Target, Ragulator complex protein LAMTOR5: MEKELDKHLEETMSNHGVLGTLCADHHGMCLGAKGSVSTEAAGMVTRLSELAGQLDPSSEEDPIICVESDASTLMIKKHDDITMAIHKAKVPT

Starting binder, a 115-residue nanobody (VHH): QLQLVESGGGLVQAGGSMRLSCAASRNDNIVYMGWHRQAPGKQRELVAKIYDEGTYYADSVKGRFTISRDNTKNTVYLQMNSLKVEDTAVYYCAAMLRLYSGDYWGQGTQVTVSS

The site centres on the target loop from N15 to V18. On one side lies a helix carrying D6, E10, M13 and S14, and nearby are strand residues L19, K34 and A89 and the loop segments G35–S36 and K90–P92. Residues are numbered sequentially along each chain, without an antibody scheme.

In the starting binder, CDR3 gathers around target H16, while Y32 of CDR1 lies against target G17 and L19. In CDR2, K49 hydrogen bonds to the backbone of target M13 and V18, and Y56 rests on target M13, K34 and G35. Framework residues L46 and D59 meet the target helix. All structures and outcomes here are computed, and none has been confirmed by experiment. Each variant is compared with the parent sequence, meaning the best design up to that point.

A58E, in CDR2, reduces predicted binding. The alanine only grazes target E10, and with glutamate the binder cannot be placed reliably. Repulsion is a plausible cause, since the substitution adds an acid beside binder D59, which is already close to the target's acidic D6 and E10. A58 stays.

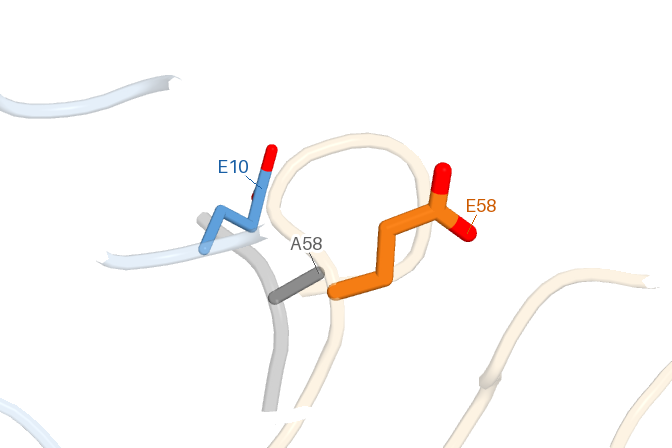
A58E beside target E10, with the old side chain in gray, the new one in orange and target residues in blue. Only one of the repeated predictions is pictured each time, with dashes for its possible hydrogen bonds; the text goes by what most predictions agree on, which may be fewer bonds.

With M96L in CDR3, the modelled interaction gets weaker. Methionine lies across target H16, G17 and A89, whereas the leucine variant has no dependable pose. Both side chains are hydrophobic, so the difference probably lies in shape, leucine being shorter and branched. The parent sequence keeps M96.

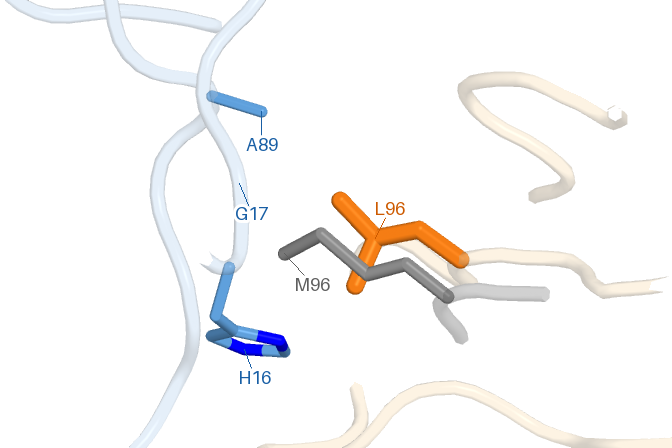
M96L with target H16, G17 and A89.

S101Y, also in CDR3, underperforms in silico. Serine takes part in a backbone hydrogen bond with target H16, and the arrangement of the complex becomes uncertain once tyrosine replaces it. A bulky ring may be hard to fit into this part of the loop, and the substitution is dropped.

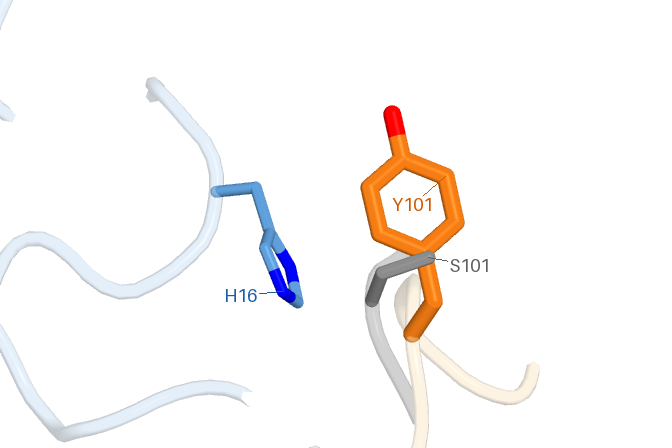
S101Y next to target H16.

Computed binding goes down with Y51I in CDR2. The tyrosine hydrogen bonds to the backbone of target S36, which an isoleucine side chain cannot do. The variant gives no trustworthy pose, however, so the missing bond cannot be separated from the effect of a shorter, beta-branched side chain. Y51 stays in the parent sequence.

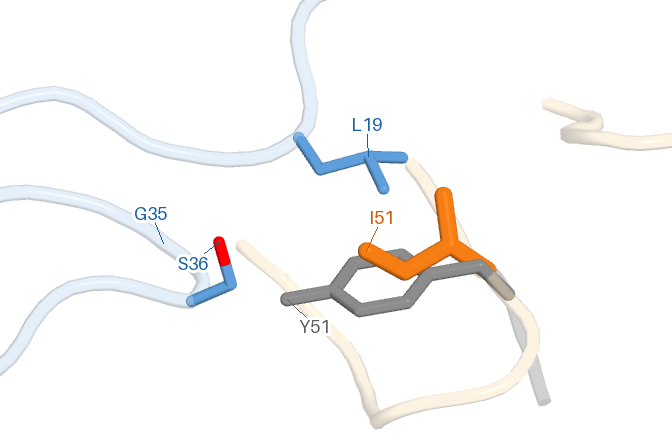
Y51I laid onto the parent's pose, with target L19, G35 and S36.

For Y32N in CDR1, predicted binding is reduced. Tyrosine hydrogen bonds to the backbone of target G17 and rests against G17 and L19, while the asparagine variant fails to settle into a clear position. Asparagine can form hydrogen bonds too, but it likely lacks the reach and the broad surface needed here. The starting binder remains the parent sequence.

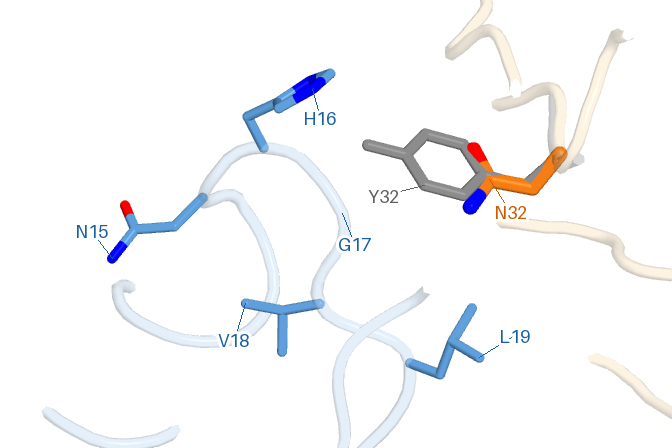
Y32N overlaid on the parent's pose, with target residues N15 to L19.

G102Y, in CDR3, makes the modelled interaction much stronger. Glycine has only glancing contact with target H16, whereas Y102 forms a backbone hydrogen bond with it, and binder S101 loses its own. This exchange hardly explains so large an effect. One possibility is that replacing flexible glycine with a large residue holds the loop in a shape that suits H16. The variant becomes the parent sequence.

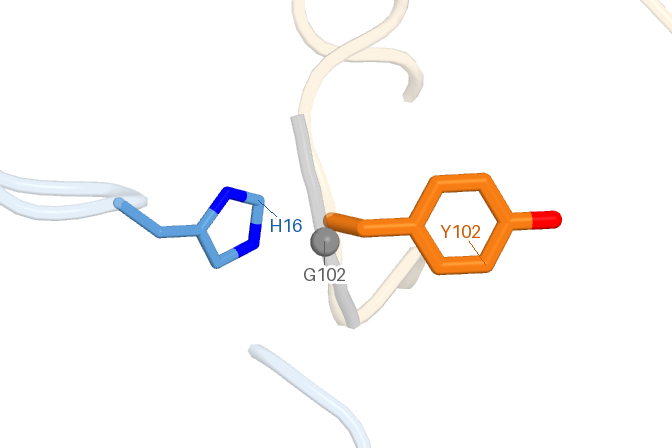
G102Y beside target H16.

Y51M improves predicted binding. In the parent, tyrosine sits against target L19 and S36 and hydrogen bonds to the S36 backbone. Methionine gives up that bond and lies against L19 and G35. Nearby, binder E53 comes to rest on target S36, binder Y56 trades its contact with target G35 for a hydrogen bond to E10, and binder D59 loses its salt bridge to target K34.

The tyrosine's bond is therefore dispensable. A flexible, unbranched chain may fit where isoleucine does not, although isoleucine was tested before G102Y was present. M51 is carried forward with Y102.

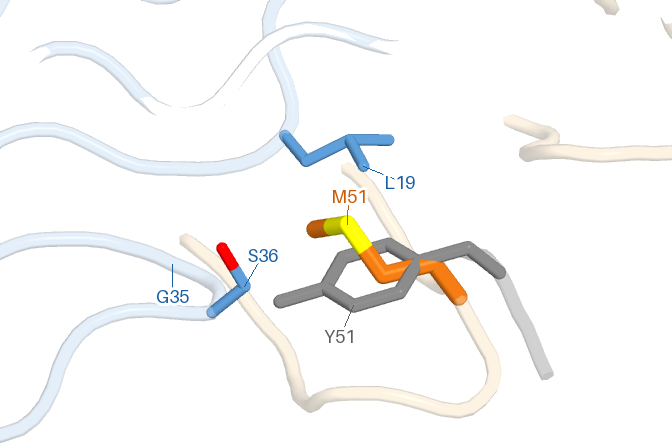
Y51M with target L19, G35 and S36.

With D103Y in CDR3, computed binding goes down sharply. Aspartate hydrogen bonds to target H16, and the tyrosine variant yields no credible docking. A short carboxylate is a good partner for a histidine ring, and a long aromatic side chain probably cannot reproduce that geometry. D103 is retained.

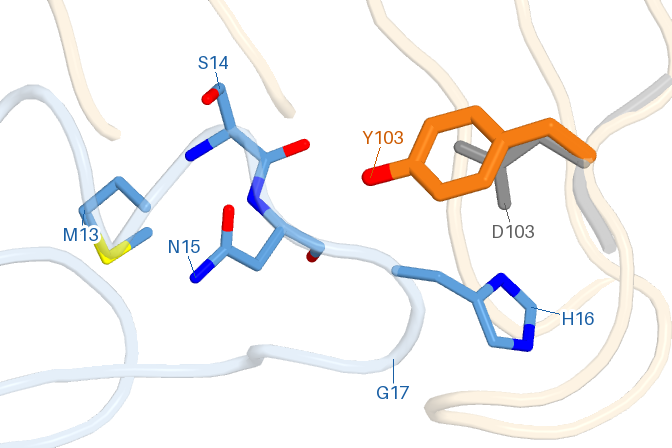
D103Y laid onto the parent's pose, with target residues M13 to G17.

Y102T underperforms by a wide margin in silico. The backbone hydrogen bond to target H16 fades to a light touch, and binder L99 comes away from target K90. Threonine has the same backbone groups as tyrosine, which suggests that the large side chain helps position the loop and that merely replacing glycine is not enough. Y102 stays.

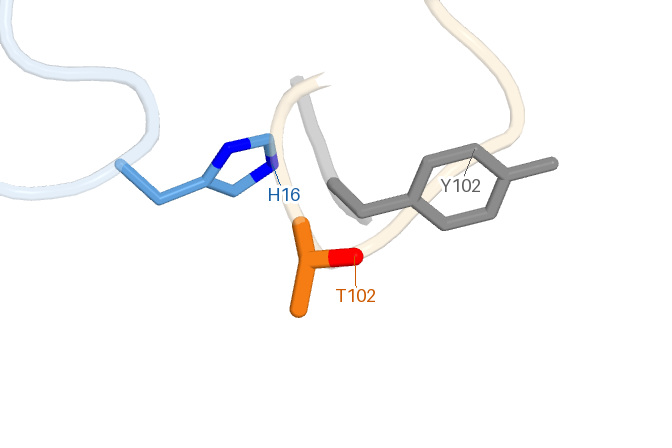
Y102T next to target H16.

S101D leaves predicted binding essentially unchanged. In the current parent, serine again shows a backbone hydrogen bond with target H16. Aspartate only brushes target H16, V91 and P92, and binder Y56 loses its bond to target E10. Neither bond appears to be decisive, and the parent sequence keeps serine.

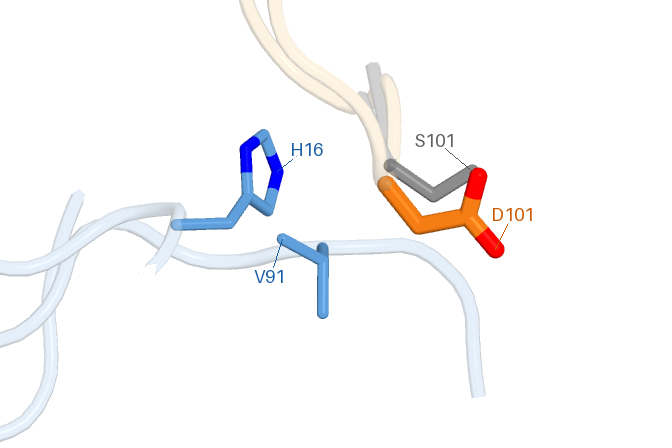
S101D with target H16 and V91.

G54S, in CDR2, performs about as well as the parent sequence in silico. Glycine has no consistent contact with the target. Serine skims target G35 and S36, while binder E53 loses its contact with S36. These look like minor shifts at the rim of the site, and the substitution is not adopted.

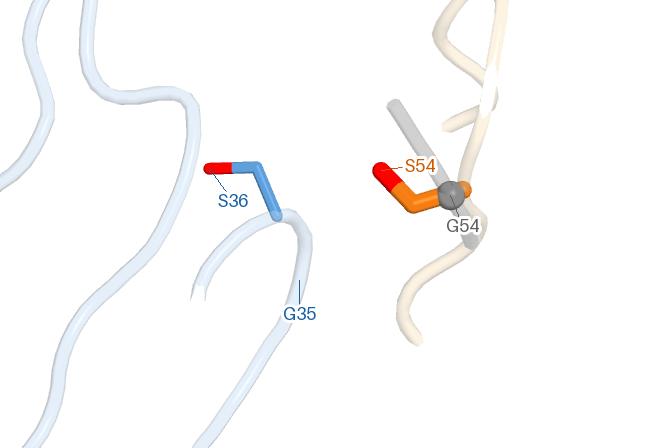
G54S near target G35 and S36.

Computed binding goes up with Y100E in CDR3. Both residues make a backbone hydrogen bond with target H16, and the only change elsewhere is the loss of the bond between binder Y56 and target E10, so the contacts do not explain the gain. Longer-range attraction to a basic residue such as target K90 is conceivable, but no salt bridge appears. E100 joins M51 and Y102 in the parent sequence.

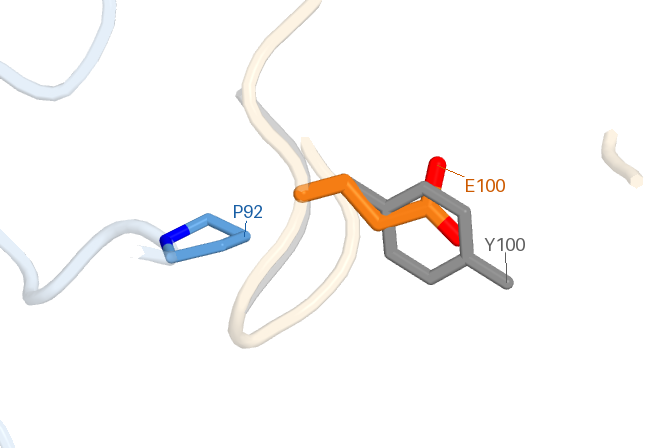
Y100E with target P92.

When S101D is made alongside E100, the modelled interaction holds steady. Serine now has only marginal contact with target H16 and P92, and the same is true of aspartate. Binder Y32 slips away from target L19 with no evident cost. An extra negative charge seems to offer nothing here, so S101 remains.

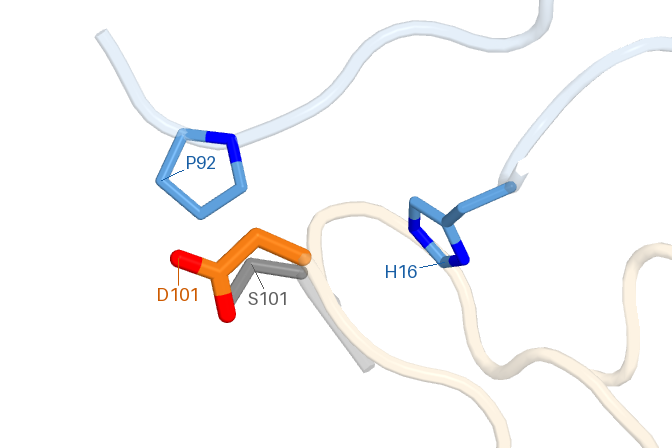
S101D with target H16 and P92.

With A58R, predicted binding is about the same. Arginine turns alanine's faint contact with target E10 into a salt bridge, but the cost of desolvating and ordering a long side chain may cancel the benefit. Together with A58E, this suggests that a like charge can hurt here without an opposite charge helping. The parent sequence keeps alanine.

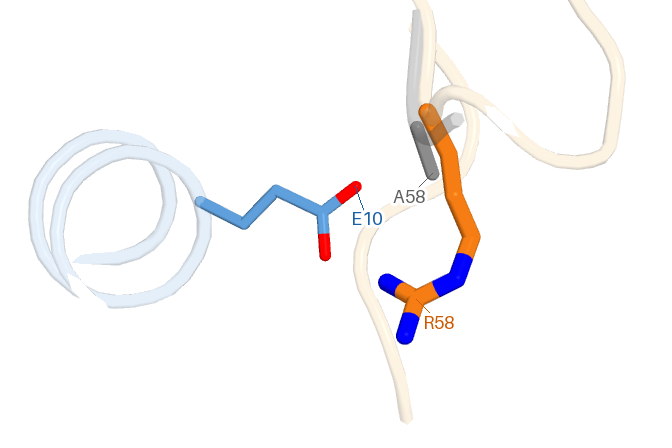
A58R beside target E10.

S101N leaves computed binding roughly level. Asparagine settles against target P92, where serine only grazes P92 and H16, yet the closer contact brings no advantage. The position appears to accept small polar residues interchangeably, in contrast to the tyrosine tried in the starting binder. Serine stays.

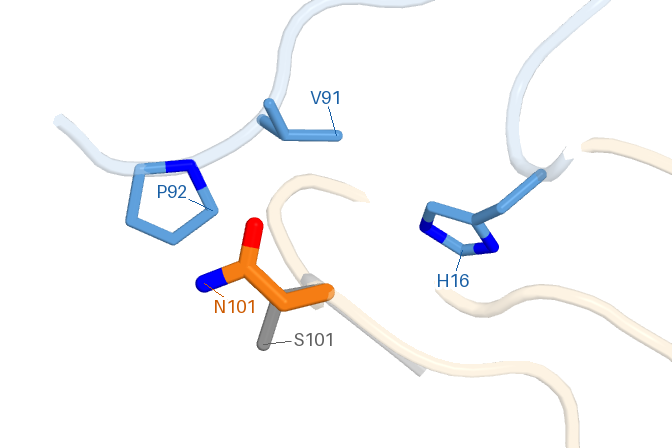
S101N with target H16, V91 and P92.

The modelled interaction gets weaker with R98G in CDR3. Neither residue has a lasting contact with the target, so the interface offers no direct explanation. Glycine may loosen the loop that presents the neighbouring residues, or the arginine may support it from within the binder. R98 is kept.

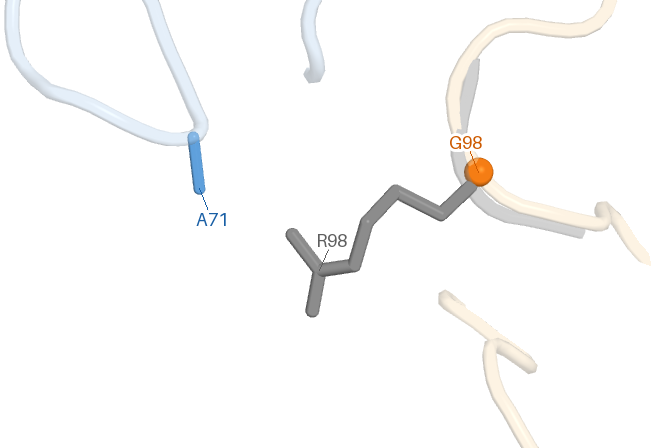
R98G shown with target A71.

M96L, now made in the parent sequence carrying M51, E100 and Y102, reduces predicted binding. Leucine keeps methionine's contact with target H16 but loses those with G17 and A89. Binder M51 also lifts off target G35, and binder E100 loses its backbone hydrogen bond with H16. The agreement between the two backgrounds supports the idea that methionine's reach matters, and M96 is retained.

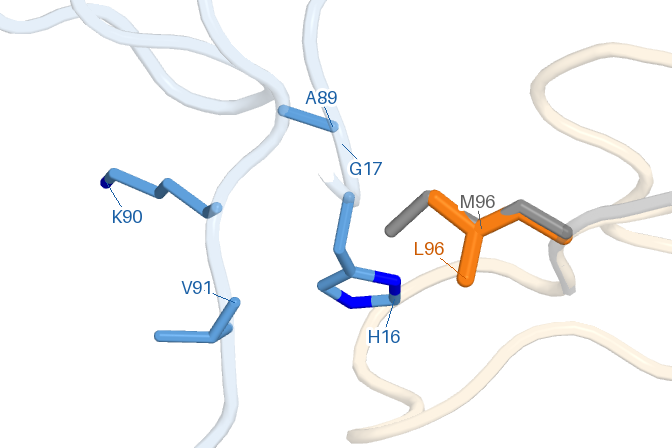
M96L with target H16, G17, A89, K90 and V91.

The best design overall combines Y51M, Y100E and G102Y, and it far outperforms the starting binder in silico, with a confidently predicted interface.

Its sequence is: QLQLVESGGGLVQAGGSMRLSCAASRNDNIVYMGWHRQAPGKQRELVAKIMDEGTYYADSVKGRFTISRDNTKNTVYLQMNSLKVEDTAVYYCAAMLRLESYDYWGQGTQVTVSS

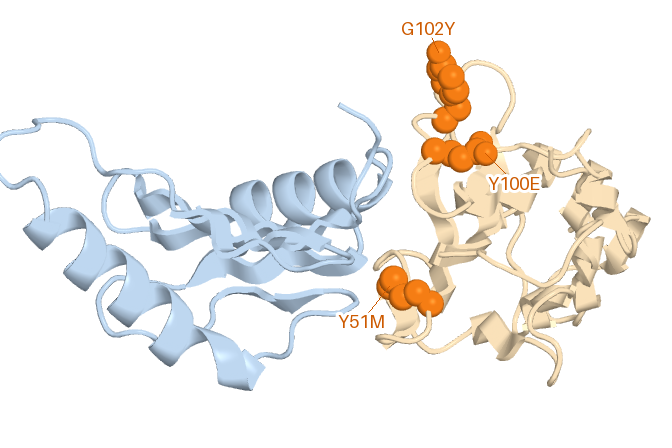
The whole final complex, with the target in pale blue, the binder in pale orange and the side chains changed by Y51M, Y100E and G102Y as orange spheres.

The predictions favor a binder that closely surrounds target H16 and G17. On the binder, that means a short hydrogen bond acceptor at D103, a long unbranched hydrophobic chain at M96 that also reaches target A89, and tyrosine at position 32 to bond to the G17 backbone and cover L19. They also favor tyrosine at 102 and arginine at 98, possibly because these shape CDR3, and glutamate over tyrosine at 100.

Around this core, methionine is the preferred residue of those tried at binder position 51, where it lies against target L19 and G35. Binder L46, K49 and Y56 engage target M13 and its surroundings, and L99 meets target K90, although none of these binder positions was varied. Position 101 tolerates small polar side chains, 54 takes glycine or serine, and 58 takes alanine or arginine.

The substitutions to avoid, as far as the predictions go, are an acid at 58 facing target E10, a bulky ring at 101 or 103, a branched replacement at 51 or 96, a small residue in place of tyrosine at 32 or 102, and glycine at 98.